# Tuning a minibinder against a bacterial TetR-family regulator

The target is a bacterial transcriptional regulator of the TetR family: MDSSDKKKTKIIEAATLRFARFGMSKTTMAEIANDLSLSKALLYYYFPDKISLYAAVVEHIIQEMNDQLSLELPQKATPLEAINHMIDMRIRFISNYYNFFLHTSSPLKEIPEAVAKVIHRAQQTEIDLVRKILEKGNLEANLAVADPATTAALLVYALAGMRFSILKSSKEFFLPTKEEFNHIHQLQKQIAAIILKGLMREHKL

The starting design is a 78-residue minibinder: SLRRILRVLLRIVERIVRDDDDDDAERILRLAVLIAYYLGEYFHPKYDRDGDGDGVGDAAEDFAEFLAEVRQVFRRRR

Here is the predicted structure of the unmutated complex.
Amino acid sequence: MDSSDKKKTKIIEAATLRFARFGMSKTTMAEIANDLSLSKALLYYYFPDKISLYAAVVEHIIQEMNDQLSLELPQKATPLEAINHMIDMRIRFISNYYNFFLHTSSPLKEIPEAVAKVIHRAQQTEIDLVRKILEKGNLEANLAVADPATTAALLVYALAGMRFSILKSSKEFFLPTKEEFNHIHQLQKQIAAIILKGLMREHKL
Amino acid sequence: SLRRILRVLLRIVERIVRDDDDDDAERILRLAVLIAYYLGEYFHPKYDRDGDGDGVGDAAEDFAEFLAEVRQVFRRRR
Repeated sequence: MDSSDKKKTKIIEAATLRFARFGMSKTTMAEIANDLSLSKALLYYYFPDKISLYAAVVEHIIQEMNDQLSLELPQKATPLEAINHMIDMRIRFISNYYNFFLHTSSPLKEIPEAVAKVIHRAQQTEIDLVRKILEKGNLEANLAVADPATTAALLVYALAGMRFSILKSSKEFFLPTKEEFNHIHQLQKQIAAIILKGLMREHKL
Repeated sequence: SLRRILRVLLRIVERIVRDDDDDDAERILRLAVLIAYYLGEYFHPKYDRDGDGDGVGDAAEDFAEFLAEVRQVFRRRR
């Protein structure tokens, strides 16, 4: 990691702390630059506006989760255990950063394009992780998945769809309440179990 | 594509309904319809990033065909 990458990372980390504590509207680029003893001009060189910095913070949080998943997923014995672990990790990370997301998402009635792109990339990464779980399951766990890529997309979109469907019926917040999180968590595990049950190799040869 | 994903979902529904009791079958029906509905919303032309002409008619038609197939699976069981 070169000097530019290290400075960019420090800016993201400082912004994460301020956004979590004060929210988007009460945090300025000047304050973040001052925290790091950087000029405002240098901060804008790395991040042209507050929304682009926020998107980078969101991506950093997601990457932290994905790094931890990469270490832990190979240790899971079955495809269901691996997918349940991914679901649990996502809920744990959202819970750990709940105040951050609460304080930053409320003013943004809609997801900014820069953040939507980060979420889209994260979803593609999740599809790739599930695809690998299914491929391993074909070899080691009695799965019979003919098209792991399409099946992985189905599973990831099904889990994402349950979250959005529940939120629409509970009136339009980007961030679920703690009770809604528990409901979504239970439903997502049920979906995963049912889908994987349908992917098991048949009993009769 | 939405059609391919829905076909995989239909095969899973068929397998579960064939091999399982009424509690799982009803639960998978509700989940399958909800999943298909969300997939239809995701592929809706309003959110079509490419703008290449795979419009509302295609996604709605795919969703309707899926619902008809799911209903047929449950009729055969009864």

The site is mostly helical. The target offers hydrophobic side chains (L154, Y157, F164, I191, I194, I195, L199), small residues that leave room for packing (A158, G161, G198), and the charged D147, K197 and E202. The binder meets them with two helices.

Every structure and binding effect here is a computed estimate that only experiments could confirm. Each round mutates the working design, the best binder so far.

## Round 1: R4N + R49N

R4, on binder helix 1, forms a salt bridge with target D147, while R49, on helix 2, only grazes target H120. Replacing both is predicted to be harmless. N4 just brushes target T150, N49 has no lasting contact, and binder R15 gains bonds to target G198 and E202. The D147 bridge seems dispensable or compensated. The working design stays unchanged.

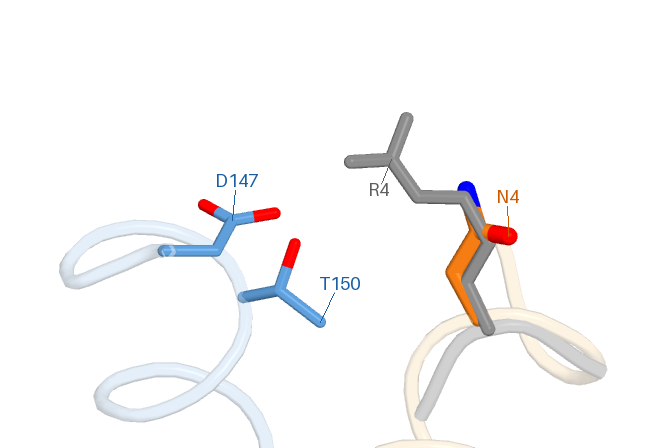
R4N beside target D147 and T150, with the old side chain gray, the new one orange and target residues blue. Only one of the repeated predictions is pictured each time, with dashes for its possible hydrogen bonds; the discussion ignores those that don't recur across predictions.

## Round 2: R15F

On helix 1, R15 lies against target G198 and E202 and hydrogen-bonds to the M200 backbone. With phenylalanine, computed binding goes down sharply, and no reliable pose emerges. A rigid ring that cannot donate that hydrogen bond probably suits this polar spot poorly.

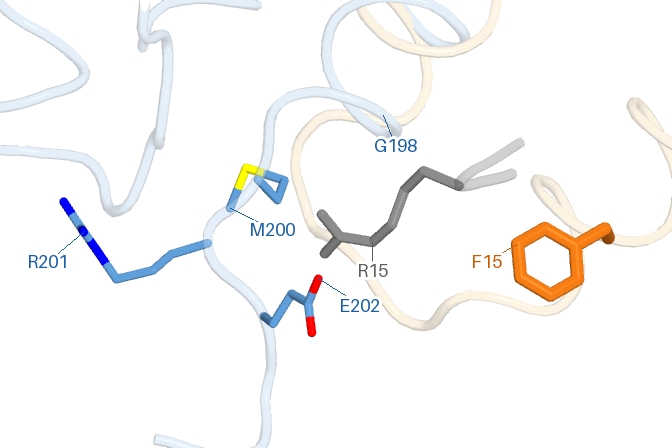
R15F, overlaid on the earlier pose, near target G198, M200 and E202.

## Round 3: I12Q

I12, on helix 1, nestles against target I195 and L199. The glutamine variant is far less likely to bind, by the model, which cannot place it with confidence. Burying a polar amide among hydrophobic side chains is the likely cost.

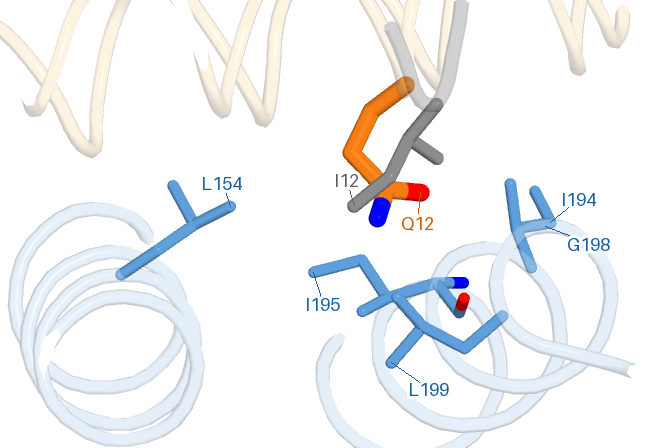
I12Q, overlaid on the earlier pose, near target I195, G198 and L199.

## Round 4: I5L + I35L

I5, on helix 1, touches target T150, L154 and Y157, and I35, on helix 2, touches A158. The pair is expected to hurt, and its pose is uncertain. Leucine is just as large as isoleucine but branches differently, so shape may matter at either position or both.

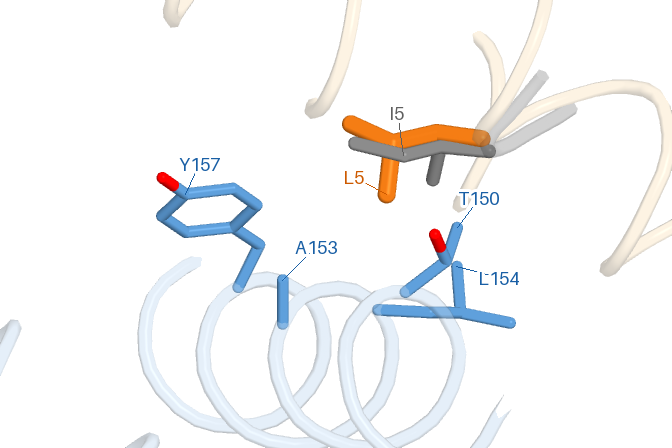
I5L among target T150, A153, L154 and Y157.

## Round 5: I12F + E41Y

I12 sits against target I195 and L199, whereas E41, on helix 2, has no steady partner. These mutations are predicted to diminish binding greatly, leaving no dependable pose. Phenylalanine may be too bulky at position 12, although the tyrosine could also contribute.

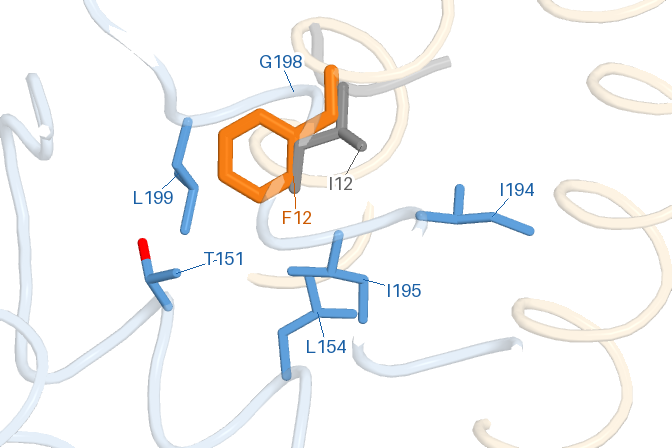
I12F with target L154, I194, I195 and L199.

## Round 6: I35V

Binder I35 rests on target A158. Trimming it to valine leaves computed binding about level. V35 meets target I191 instead, and the contacts of nearby binder residues reshuffle, suggesting that this patch can adjust to a smaller branched side chain. The working design keeps I35.

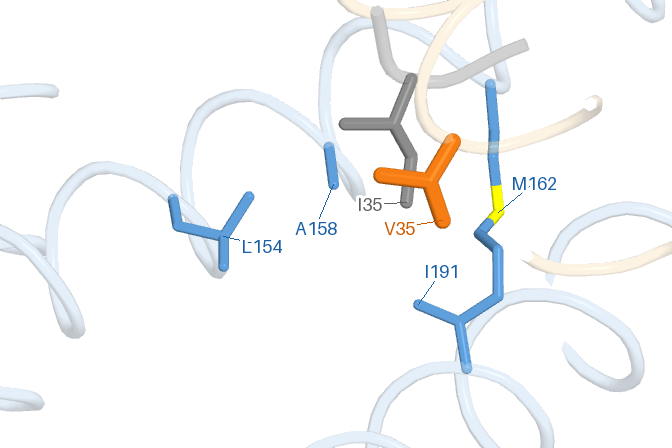
I35V near target L154, A158, M162 and I191.

## Round 7: P45R

P45, on helix 2, makes no stable contact with the target. Arginine is predicted to boost binding and joins the working design. The pose shifts, with R45 lying against target F164 and S170 and hydrogen-bonding to the S169 and S170 backbones. Binder Y38 gains target A158 and M162, while binder D24 loses its salt bridge to K197. The benefit could come from new contacts or from removing proline, which tends to disrupt helices.

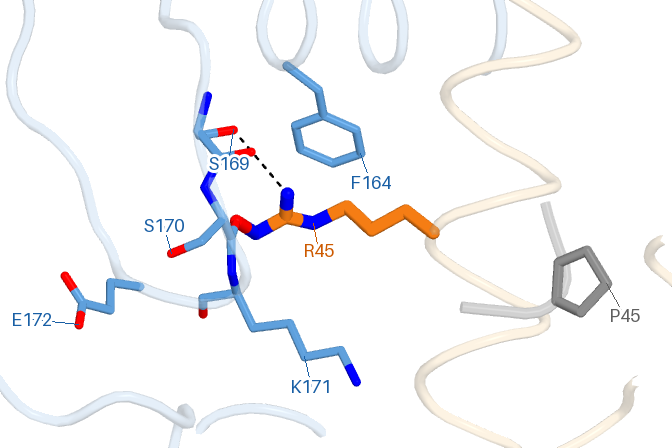
P45R near target F164, S169 and S170, with the old binder overlaid on the new pose.

## Round 8: L9V

L9, on helix 1, presses against target L154. Valine is predicted to be very harmful, and the model finds no convincing pose. Being shorter and less suited to a helix, it may fail to reach L154 or unsettle the binder itself.

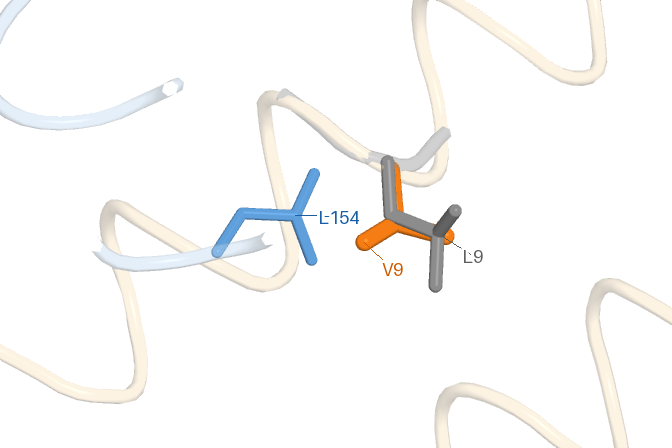
L9V beside target L154.

## Round 9: R45A

Binder R45 touches target F164 and bonds to the S169 and S170 backbones. Computed binding holds about steady with alanine. A45 only skims target L108 and F164, while binder R49 picks up backbone hydrogen bonds to L108 and K109. Losing proline may therefore explain round 7, though R49 could be compensating. R45 stays.

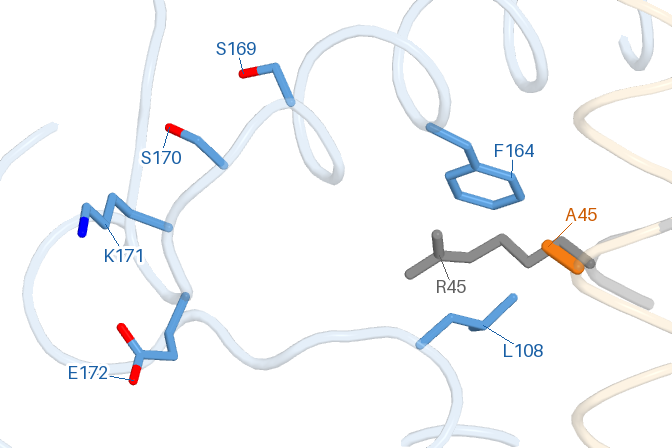
R45A with target L108, F164, S169 and S170.

## Round 10: I16L

I16, on helix 1, contacts target I194 and G198. Computed binding goes up with leucine, which is carried forward. L16 keeps both partners and adds target K197. Its branch lies farther from the backbone, which plausibly fits this surface better and also favors the helix.

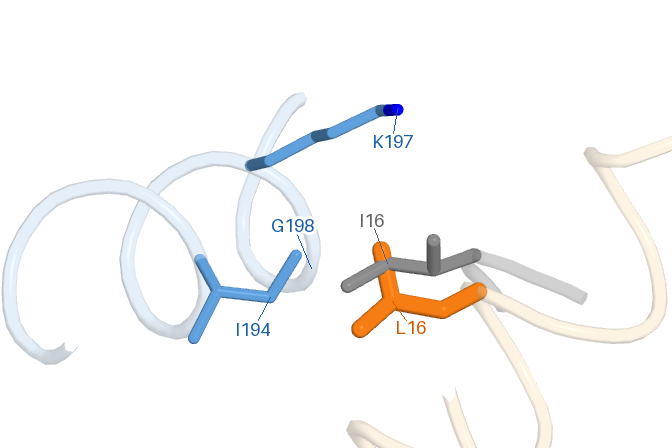
I16L beside target I194, K197 and G198.

## Round 11: D19R

D19, on helix 1, holds a negative charge close to target E202, which is also negative. Reversing that charge is expected to make little difference. R19 hydrogen-bonds to the target backbone at K197 and M200, but binder R15 loses its packing against G198 and E202. Gains and losses may cancel, and D19 remains.

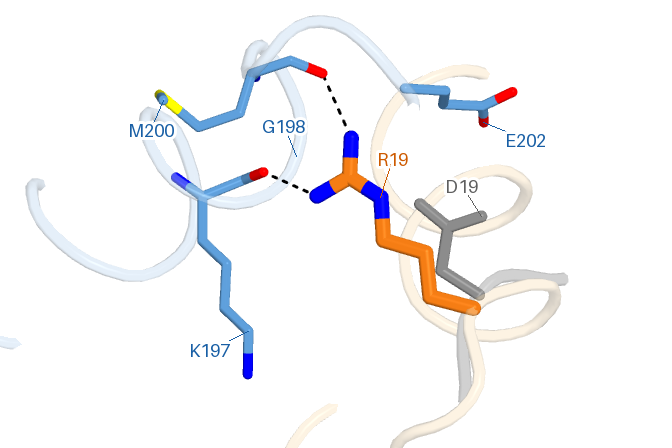
D19R near target K197, G198, M200 and E202.

## Round 12: R15Y

Binder R15 now has a salt bridge to target E202, alongside its G198 contact and M200 hydrogen bond. Tyrosine is expected to hurt badly, and no trustworthy pose results. Together with round 2, this suggests that an aromatic ring fits poorly here, even with a hydroxyl.

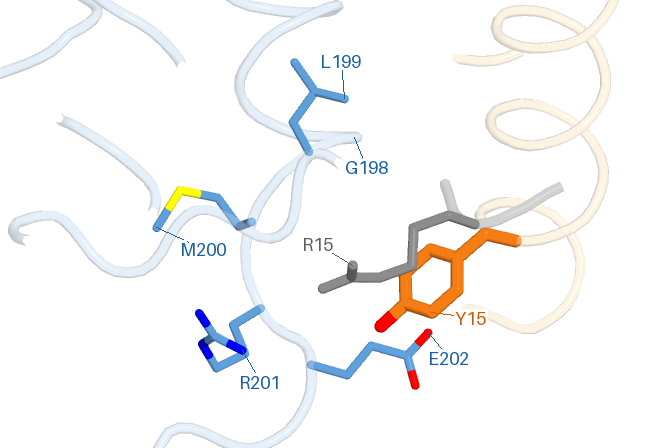
R15Y, overlaid on the earlier pose, near target G198, M200 and E202.

## Round 13: R45H

In the current working design, R45 touches only target F164. Histidine is predicted to be harmless, but is not adopted. H45 contacts target L108 as well as F164. With arginine, alanine and histidine faring alike, the absence of proline looks like the main requirement.

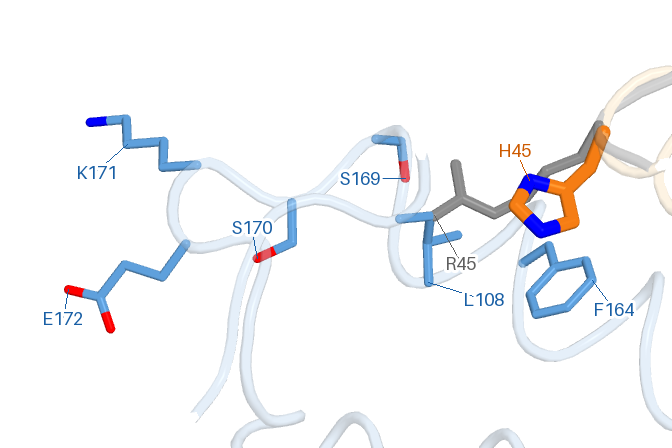
R45H with target L108, F164, S169 and S170.

## Round 14: Y42F

Y42, on helix 2, lies among target Q123, Y157, A160 and F164 and hydrogen-bonds to Q123. By the model, the phenylalanine variant is about as likely to bind. F42 loses the hydrogen bond but retains the packing, so the ring appears to do the work. Y42 stays.

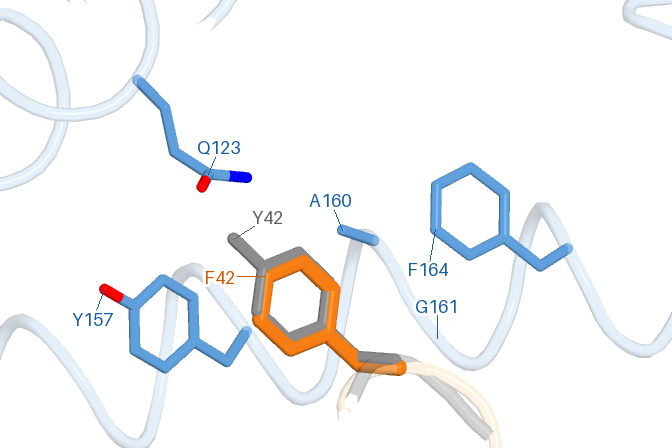
Y42F among target Q123, Y157, A160 and F164.

## Round 15: R15N + E41I

Binder R15 engages target G198, M200 and E202, and E41 now rests against target G161 and S165. The pair is predicted to be helpful, and both enter the working design. N15 gives up the salt bridge but sits against G198 and hydrogen-bonds to its backbone. I41 keeps glutamate's partners and adds F164. A compact amide may suit the exposed backbone, and a hydrophobic side chain the F164 ring, but neither mutation is tested alone.

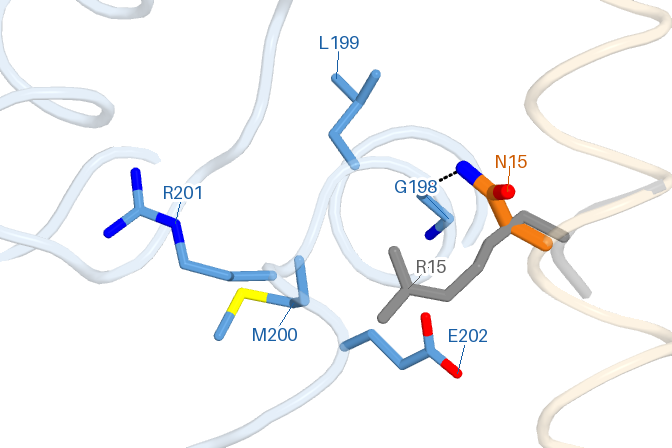
R15N near target G198, M200 and E202.

## Round 16: L34F

L34, on helix 2, leans on target L187. Phenylalanine is predicted to diminish binding. F34 has no consistent target contact, perhaps because its ring cannot settle where leucine fits.

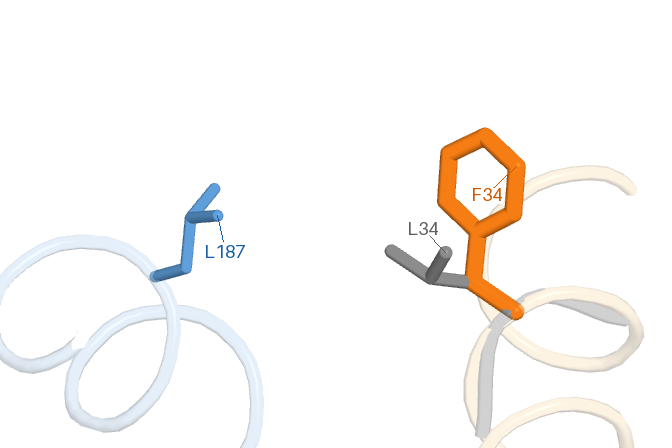
L34F beside target L187.

## Round 17: V8P + I12V

On helix 1, V8 touches target T150 and T151, and I12 touches I195, G198 and L199. Computed binding goes down steeply, with no credible pose. Proline may distort the helix and valine may underfill the hydrophobic patch, but their effects cannot be separated.

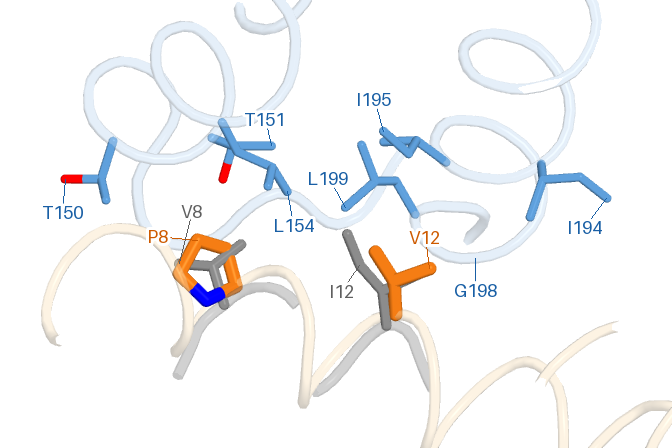
V8P + I12V with target T150, T151, I195, G198 and L199.

## The final design

The best design carries R15N + I16L + E41I + P45R. It has a confidently modelled interface and is predicted to be far more likely to bind than the start.

Its sequence is: SLRRILRVLLRIVENLVRDDDDDDAERILRLAVLIAYYLGIYFHRKYDRDGDGDGVGDAAEDFAEFLAEVRQVFRRRR

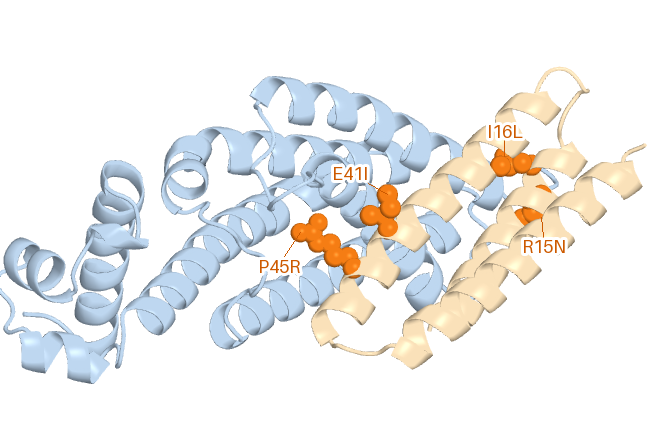
The final complex, with the target pale blue, the binder pale orange and the mutated side chains as orange spheres.

## What this target wants

On binder helix 1, the predictions favor closely fitted aliphatic side chains: L9 against target L154, I12 against I195 and L199, and L16 against I194, K197 and G198. Binder I5 and V8 extend this face, though neither is tested alone. Position 15 appears to want a non-aromatic hydrogen-bond donor facing the target backbone.

On helix 2, the favored design places L34 against target L187, I35 against I191 (valine also serves), and I41 and an aromatic residue at 42 against F164. Binder Y38 and L39 cover the surface around target A158 but are never varied. Position 45 accepts quite different replacements for proline.

The predictions argue against proline in these helices, aromatic rings at 15 or 34, a polar residue at 12 and a shorter one at 9. Resizing position 12 also looks risky, though that evidence comes from paired mutations. Overall, computed binding seems to depend more on hydrophobic fit and intact helices than on any single salt bridge.